Researcher: The target is a PARCEL domain protein from Mycoplasma leachii: MFYSAKSFNQNISSWNISNVVNMSAMFFEAEKFNQPIDNWNVSKVTDMDFLFDGAITFNQNINDWKTDSLTDLTYTFRSAISFNQPLNKWDVSKVKSMDGMFTEATSFNQDISSWNTSNV

The starting nanobody, numbered sequentially along its chain, is: QVQLVESGGGLVQAGGSLRLSCVVSGSISDLYVMGWYRQAPGKQRELVAAINSGGATRYVDSVKGRFTISKDNAKKTVYLQMNSLKPEDTADYFCNLILMEPIVEEVWGQGTQVTVSS

Structure prediction before any mutation:
């Protein structure tokens, strides 16, 4: 049971990801996951592609993540149908791809007009 | 200590097939994500396909229908079957493992080169 990503919804707020450079696909198809992770140190992360792809219940506020190193947001919230939290504080100035980032993210309705997308 | 060793790369004609293997040594958590990434000369490294511990799979659109990621738990091996290869698939291919544990870690292989000739 614990081995199924579809059923995973453990509180992991205490987990340490401070050495992680690549978060690609960590919660893909994690259909039940909706635990707070706002306190995670993501400052070294460059890749968040597919991170919440198909995470259909996820709706935690992650606006305070320090995304200074981020370069890839391809499909990050694809089919994340419940996600509707602010992302305006994210630093996306180094991001090179946002292809499909919000495809089928049908609840998302947040103002991201402040984003510097000059490197996309 | 966990290590990933890739094999199966090489030179192949367009339209051909290759199967990449990634052998995992060491103890791994029950919850993980493994993926195949590629990096062409002058390009960013990109995820090509991912498989999680539950067996769900994901592909980038450019390879969907042509590439298949799978795993053999008994052999601790993840595969990438690459069919209908195109010159744009030419890249270094890397296996990656994200261990979903209280201290999250990622592990990379050293890579295997795939060259698709026209």
């Amino acid at each position: 049971m614990f081995y199924s990503a579809k059923s995973f919804n453990q509180n992991i707020s205490s987990w340490n990801i401070s050495n992680v450079v690549n978060m690609s696909a960590m919660f893909f198809e994690a259909e039940k996951f909706n635990q707070p992770i706002d306190n995670w140190n993501v400052s070294k992360v460059t890749d968040m592609d597919f991170l919440f792809d198909g995470a259909i219940t996820f709706n935690q506020n992650i606006n305070d993540w320090k995304t200074d190193s981020l370069t890839d947001l391809t499909y990050t919230f694809r089919s994340a149908i419940s996600f509707n939290q602010p992302l305006n504080k994210w630093d996306v100035s180094k991001v090179k791809s946002m292809d499909g980032m919000f495809t089928e993210a049908t609840s998302f309705n947040q103002d991201i007009s402040s984003w510097n997308t000059s490197n996309v | 200590q966990v290590q990933l060793v890739e094999s199966g790369g090489g030179l192949v004609q367009a339209g051909g097939s290759l199967r990449l293997s990634c052998v995992v040594s060491g103890s791994i958590s029950d919850l993980y994500v493994m993926g195949w990434y590629r990096q062409a000369p002058g390009k960013q490294r990109e995820l090509v396909a991912a498989i999680n511990s539950g067996g769900a799979t994901r592909y980038v659109d450019s390879v969907k229908g042509r590439f298949t990621i799978s795993k053999d738990n008994a052999k601790k091996t993840v595969y990438l079957q690459m069919n209908s290869l195109k010159p744009e698939d030419t890249a270094d291919y890397f296996c990656n493992l994200i261990l979903m544990e209280p201290i999250v870690e990622e592990v990379w292989g050293q890579g295997t080169q795939v060259t698709v000739s026209s």

Modeller: All structures and binding effects here are computed predictions, not measurements.

Researcher: What does the first trial, E106D in the binder's CDR3, do?

Modeller: It is expected to enhance affinity, and becomes the parent. Glutamate hydrogen-bonds to the backbone of target V21 and N22. Aspartate keeps the V21 bond and still rests against N22. With no contact gained, the benefit may come from holding a shorter, less flexible side chain in place.

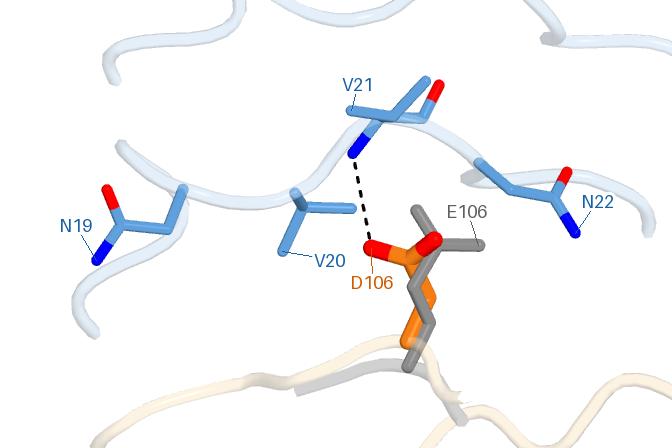
E106D beside target V20, V21 and N22, with the old side chain gray, the new one orange and target residues blue. These views use one predicted model apiece and draw its polar contacts as dashes; only those that persist from model to model count as bonds in the text.

Researcher: How about S53A in CDR2 with E105D in CDR3?

Modeller: The pair ranks lower. Alanine lacks the hydroxyl that bonds serine to the backbone of target Y3, and makes no lasting contact. Position 105 only grazes target V20 either way, so the lost bond is the likelier cause.

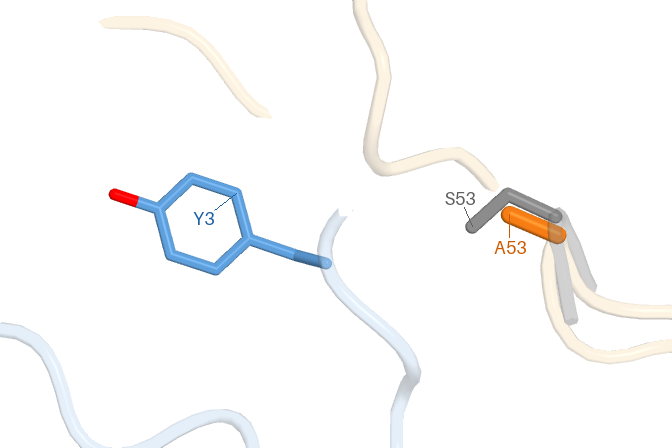
S53A beside target Y3.

Researcher: And D30S in CDR1, with V104A and D106E in CDR3?

Modeller: They are predicted to destabilize the complex greatly. Serine gives up aspartate's hydrogen bond to target Y3. Valine lies against target W15, I17, V20 and M26, whereas alanine reaches only I17, probably leaving that hydrophobic patch underfilled. D106E also undoes the earlier gain, so the blame cannot be assigned.

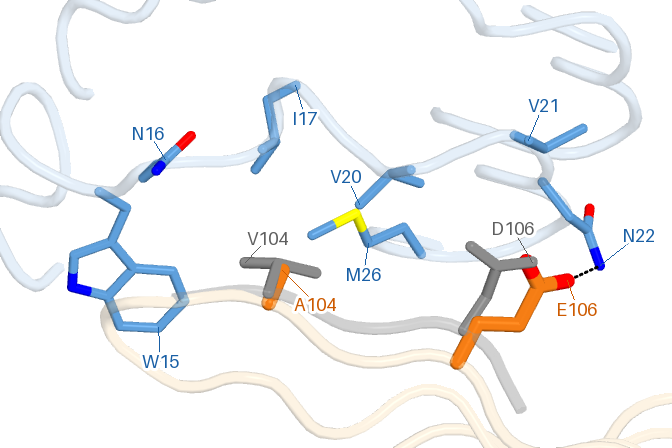
V104A and D106E with target W15, I17, V20, V21, N22 and M26.

Researcher: What happens with E101R and P102E in CDR3?

Modeller: This variant ranks higher, and both replacements carry forward. Position 101 only brushes target W15 before and after. Glutamate at 102, like proline, leans on W15 and forms a backbone hydrogen bond with target N16. These contacts don't explain the gain.

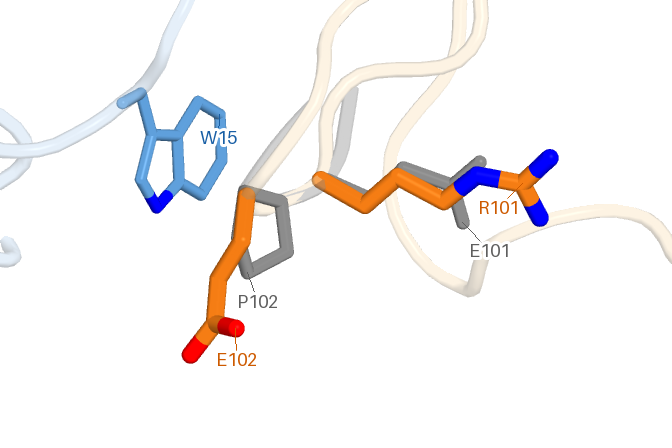
E101R and P102E near target W15.

Researcher: Next, L31N in CDR1, with I98M and E102Y in CDR3?

Modeller: Affinity is expected to drop. Asparagine trades leucine's contact with target A5 for a hydrogen bond to target Y3, while the new residues at 98 and 102 keep the old partners. Binder N96 loses its bond to target N22. That loss, or a polar group beside target F8, could be responsible.

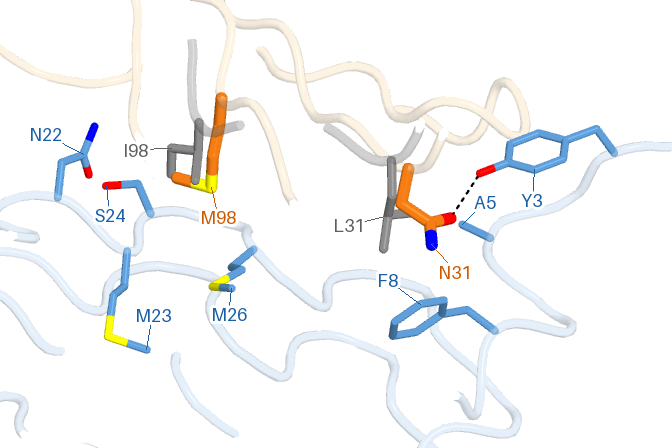
L31N and I98M with target Y3, A5, F8, N22, M23 and M26.

Researcher: What about I51V in CDR2 and N96Y in CDR3?

Modeller: They rank about level, so the parent stays. Position 51 hardly meets the target. Tyrosine gives up asparagine's bond to target N22, but lies against target S24 and bonds to its backbone, while binder Y37 gains a bond to target D49. The new contacts plausibly offset the old.

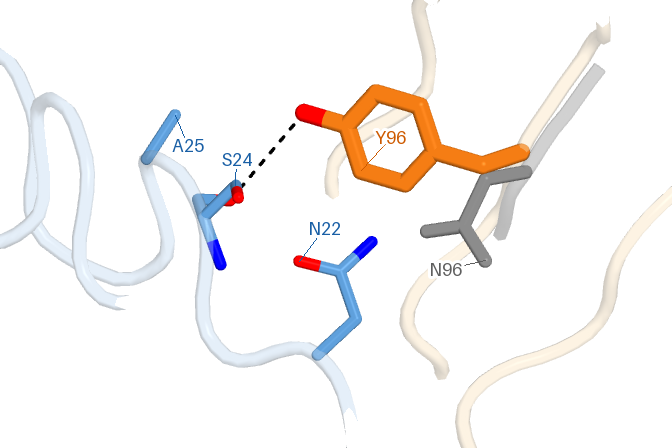
N96Y with target N22, S24 and A25.

Researcher: And V104M alone, in CDR3?

Modeller: It is predicted to destabilize the complex. Methionine keeps target W15 and I17 but touches M26 instead of V20, and binder M100 loses its hold on W15. Compact, branched valine seems to fit this patch without disturbing its neighbour.

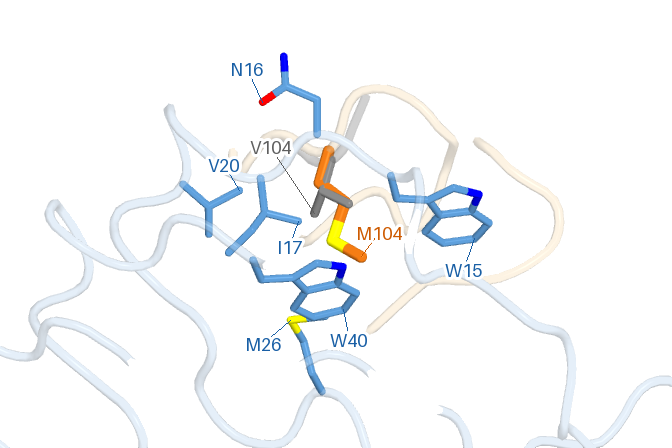
V104M with target W15, I17, V20 and M26.

Researcher: How do S53Y and A56Y in CDR2 fare with I98L in CDR3?

Modeller: Together they are expected to enhance affinity, and all three join the parent. Tyrosine at 53 covers target Y3 and A5, where serine now makes little contact. Tyrosine at 56 adds target A5 and K6 to alanine's F28 and E29. Leucine keeps only target M26, dropping N22 and M23. The rings probably help by burying more surface, though no replacement is isolated.

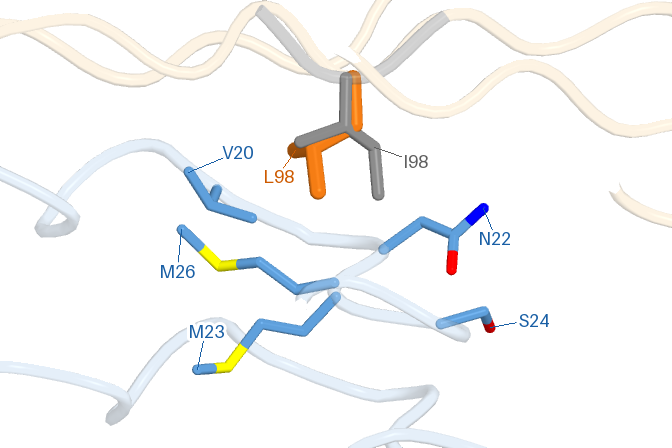
I98L with target N22, M23 and M26.

Researcher: What does N96T do in CDR3?

Modeller: It ranks far lower. Asparagine hydrogen-bonds to target N22, but threonine yields no reliable binding arrangement to inspect. Since tyrosine is tolerated in the earlier pair, this position may need a polar group with enough reach, which short, branched threonine lacks.

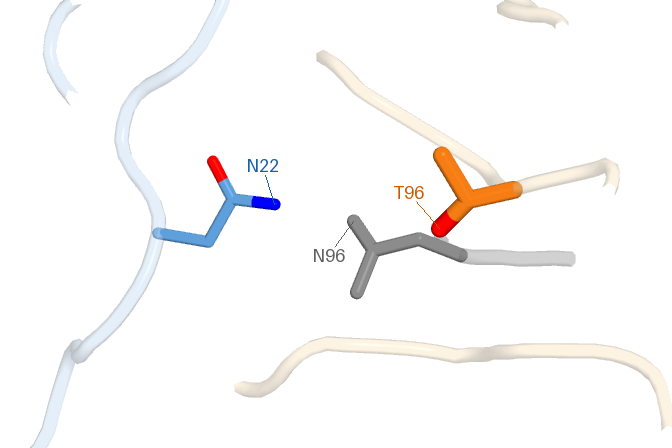
N96T beside target N22.

Researcher: And M100L, R101G and E102P, all in CDR3?

Modeller: The set is expected to reduce affinity. Leucine retains methionine's contacts with target W15 and M26, and 101 stays peripheral. Proline keeps the backbone bond to target N16 but leaves W15, and binder V104 and D106 each lose a contact. Glycine and proline may be reshaping the loop.

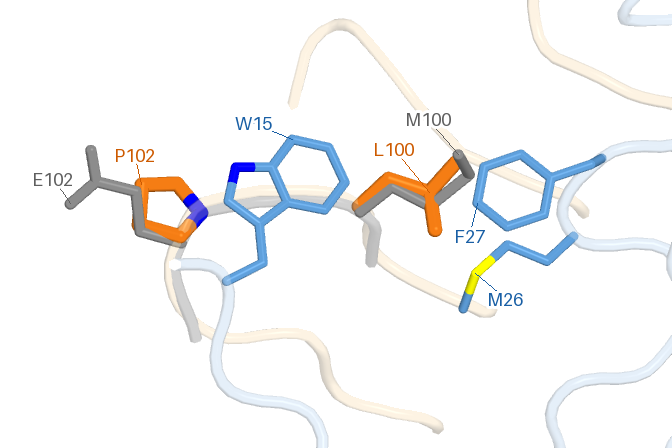
M100L and E102P with target W15, M26 and F27.

Researcher: How does R58D in CDR2 come out?

Modeller: It is predicted to destabilize the complex severely. Arginine lies against target F28 and F50 and forms salt bridges with target E29 and D53, despite the like charge of target R78 nearby. The variant's placement is uncertain, but aspartate would presumably lose both bridges and repel those acids.

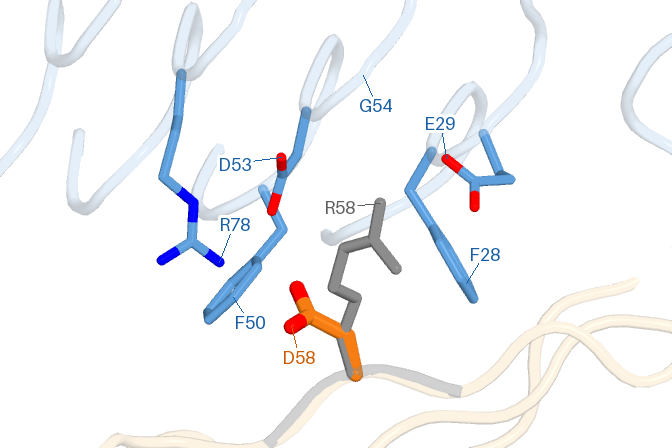
R58D, laid onto the parent's pose, with target F28, E29, F50, D53 and R78.

Researcher: What about Y53S in CDR2, with R101S and D106E in CDR3?

Modeller: That combination ranks much lower. Serine gives up the ring's coverage of target Y3 and A5, while 101 remains marginal. Glutamate keeps the backbone bonds to target V21 and N22 but fits less closely, and binder N96 and W108 both lose N22. This is consistent with a preference for tyrosine at 53 and aspartate at 106, without separating them.

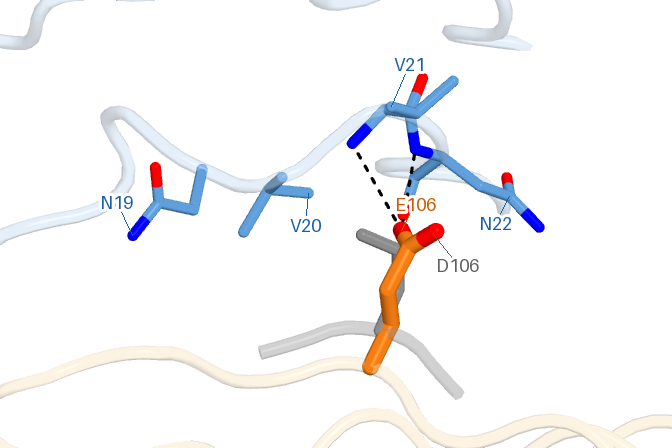
D106E with target V20, V21 and N22.

Researcher: And L98Y with I103S in CDR3?

Modeller: Expected affinity falls sharply, despite added contacts. Leucine touches only target M26, whereas tyrosine also spreads over N22, M23 and S24, hydrogen-bonding to N22 and S24. Serine moves closer to target N16. However, binder N96 loses its bond to N22, so the ring may be crowding out an existing partner.

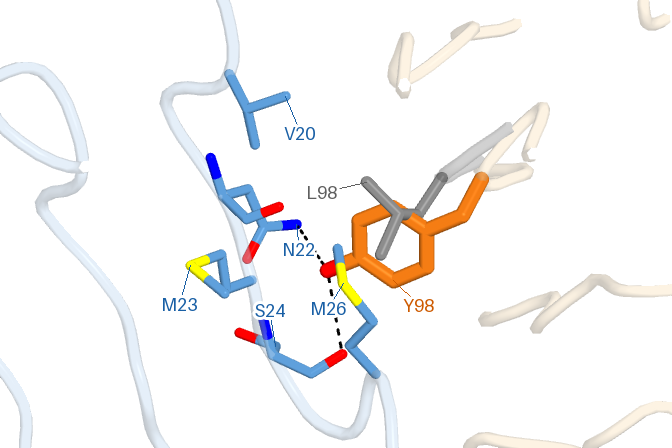
L98Y with target N22, M23, S24 and M26.

Researcher: What comes of N52Y and G54S in CDR2, plus R101V in CDR3?

Modeller: They rank far lower, with no trustworthy model of the complex. In the parent, asparagine rests on target F28 and bonds to its backbone, while the other two positions scarcely reach the target. Tyrosine may be too bulky there, or the turn may need glycine's flexibility.

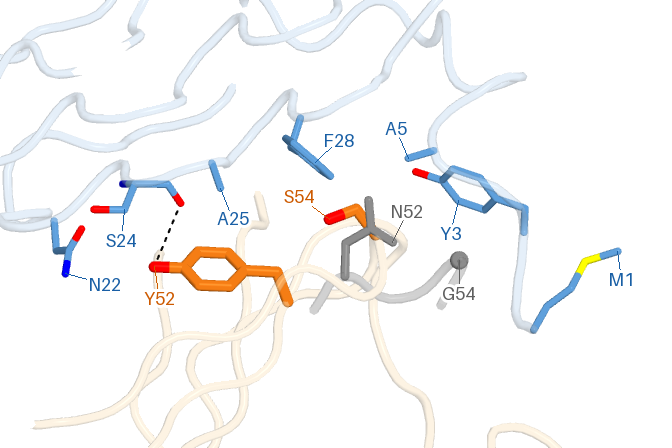
N52Y and G54S with target Y3, A5 and F28.

Researcher: How about L31F in CDR1 and Y59R in CDR2?

Modeller: Predicted stability is essentially unchanged, and the parent stays. Phenylalanine sits against target Y3 and F8 just as leucine does, suggesting that either hydrophobic side chain serves. Tyrosine at 59 only skims target F50, so little is lost when arginine makes no stable contact.

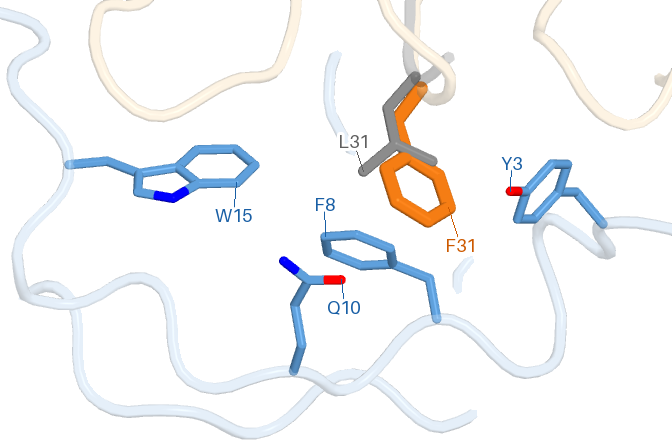
L31F with target Y3 and F8.

Researcher: And L31N, Y53D and L98Q, one in each CDR?

Modeller: They are expected to reduce affinity greatly. Asparagine leaves target Y3 and F8 for F2, and aspartate loses the ring's coverage of target Y3 and A5. Glutamine swaps target M26 for a bond to the backbone of N22. Polar groups seem poor substitutes on these largely nonpolar surfaces.

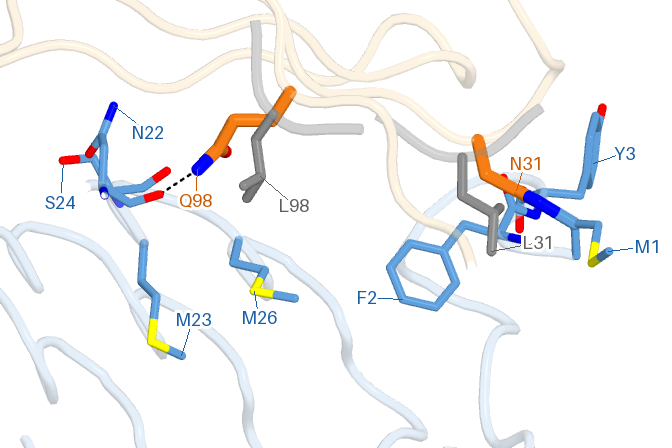
L31N and L98Q with target F2, Y3, N22 and M26.

Researcher: What do T57Y and R58N do in CDR2?

Modeller: The variant ranks lower. Position 57 stays at the fringe of target F28. Asparagine at 58 still touches F28 but loses target F50 and the salt bridges to E29 and D53. A neutral residue appears to cost less than aspartate, as the charges would suggest.

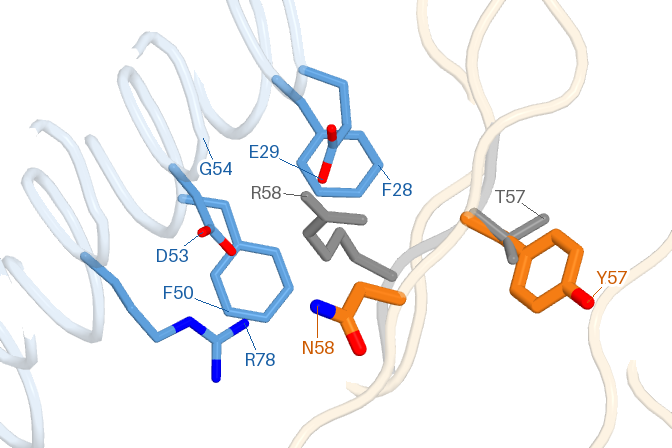
T57Y and R58N with target F28, E29, F50 and D53.

Researcher: What about Y59W in CDR2, with L98I and M100V in CDR3?

Modeller: A large destabilization is predicted, and the binder finds no dependable position. Tyrosine at 59 contributes little contact, and isoleucine at 98 works in earlier parents. Valine may be too short to bridge target W15 and M26 as methionine does, though tryptophan's bulk could also matter.

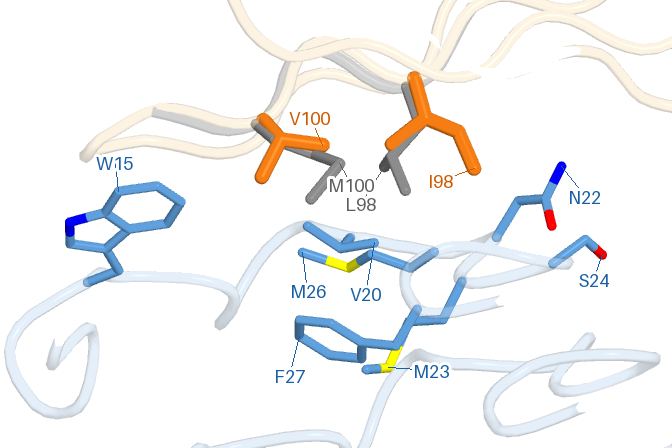
L98I and M100V with target W15, M26 and F27.

Researcher: And Y53F and R58P in CDR2, with E105D in CDR3?

Modeller: These rank far lower, again without a credible arrangement. Phenylalanine retains a ring for target Y3 and A5, and 105 is peripheral. Proline is the main suspect, since it cannot form arginine's salt bridges and may distort the strand.

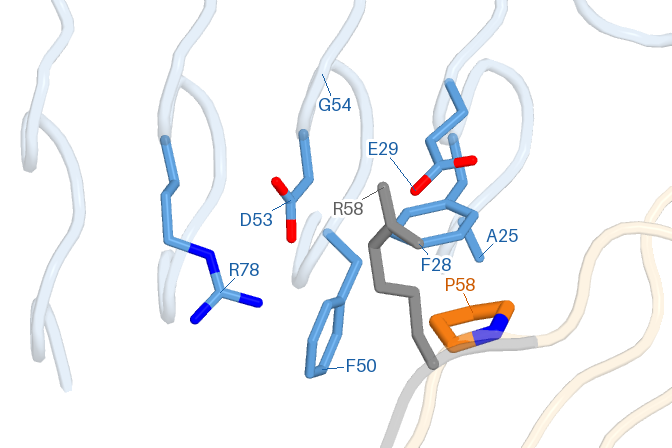
R58P with target F28, E29, F50 and D53.

Researcher: Which design is best overall?

Modeller: The one carrying S53Y, A56Y, I98L, E101R, P102E and E106D, which ranks far higher than the start and has a confidently predicted interface: QVQLVESGGGLVQAGGSLRLSCVVSGSISDLYVMGWYRQAPGKQRELVAAINYGGYTRYVDSVKGRFTISKDNAKKTVYLQMNSLKPEDTADYFCNLLLMREIVEDVWGQGTQVTVSS

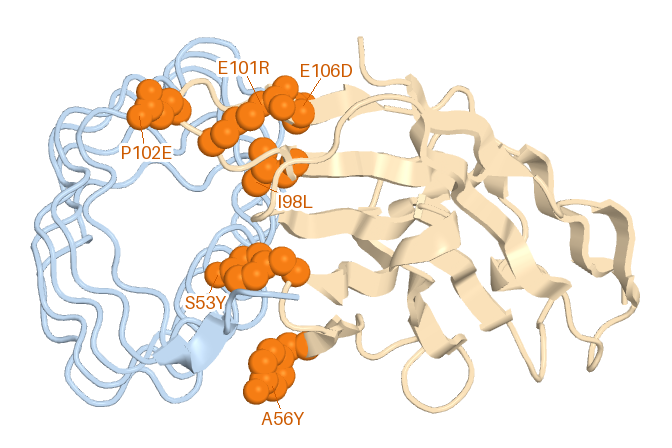
The whole final complex, with the target pale blue, the binder pale orange and side chains that differ from the start as orange spheres.

Researcher: So what does this target want from a binder?

Modeller: In CDR1 and CDR2, the predictions favor leucine or phenylalanine at 31 against target Y3 and F8, and arginine at 58 between target E29 and D53. Grouped replacements also support asparagine at 52 and tyrosines at 53 and 56, along target Y3, A5 and F28.

In CDR3, they favor moderately sized hydrophobic residues, L98, M100 and V104, over the target's patch around W15 and M26, with backbone bonds from 102 and 104 to target N16. Binder N96 and the short acid D106 hold target V21 and N22, supported by framework Y37 and W108.

They argue against removing the positive charge at 58, threonine at 96, methionine at 104 and, less certainly, bulky or polar residues at 98. Extra contacts that displace existing ones need not improve predicted affinity.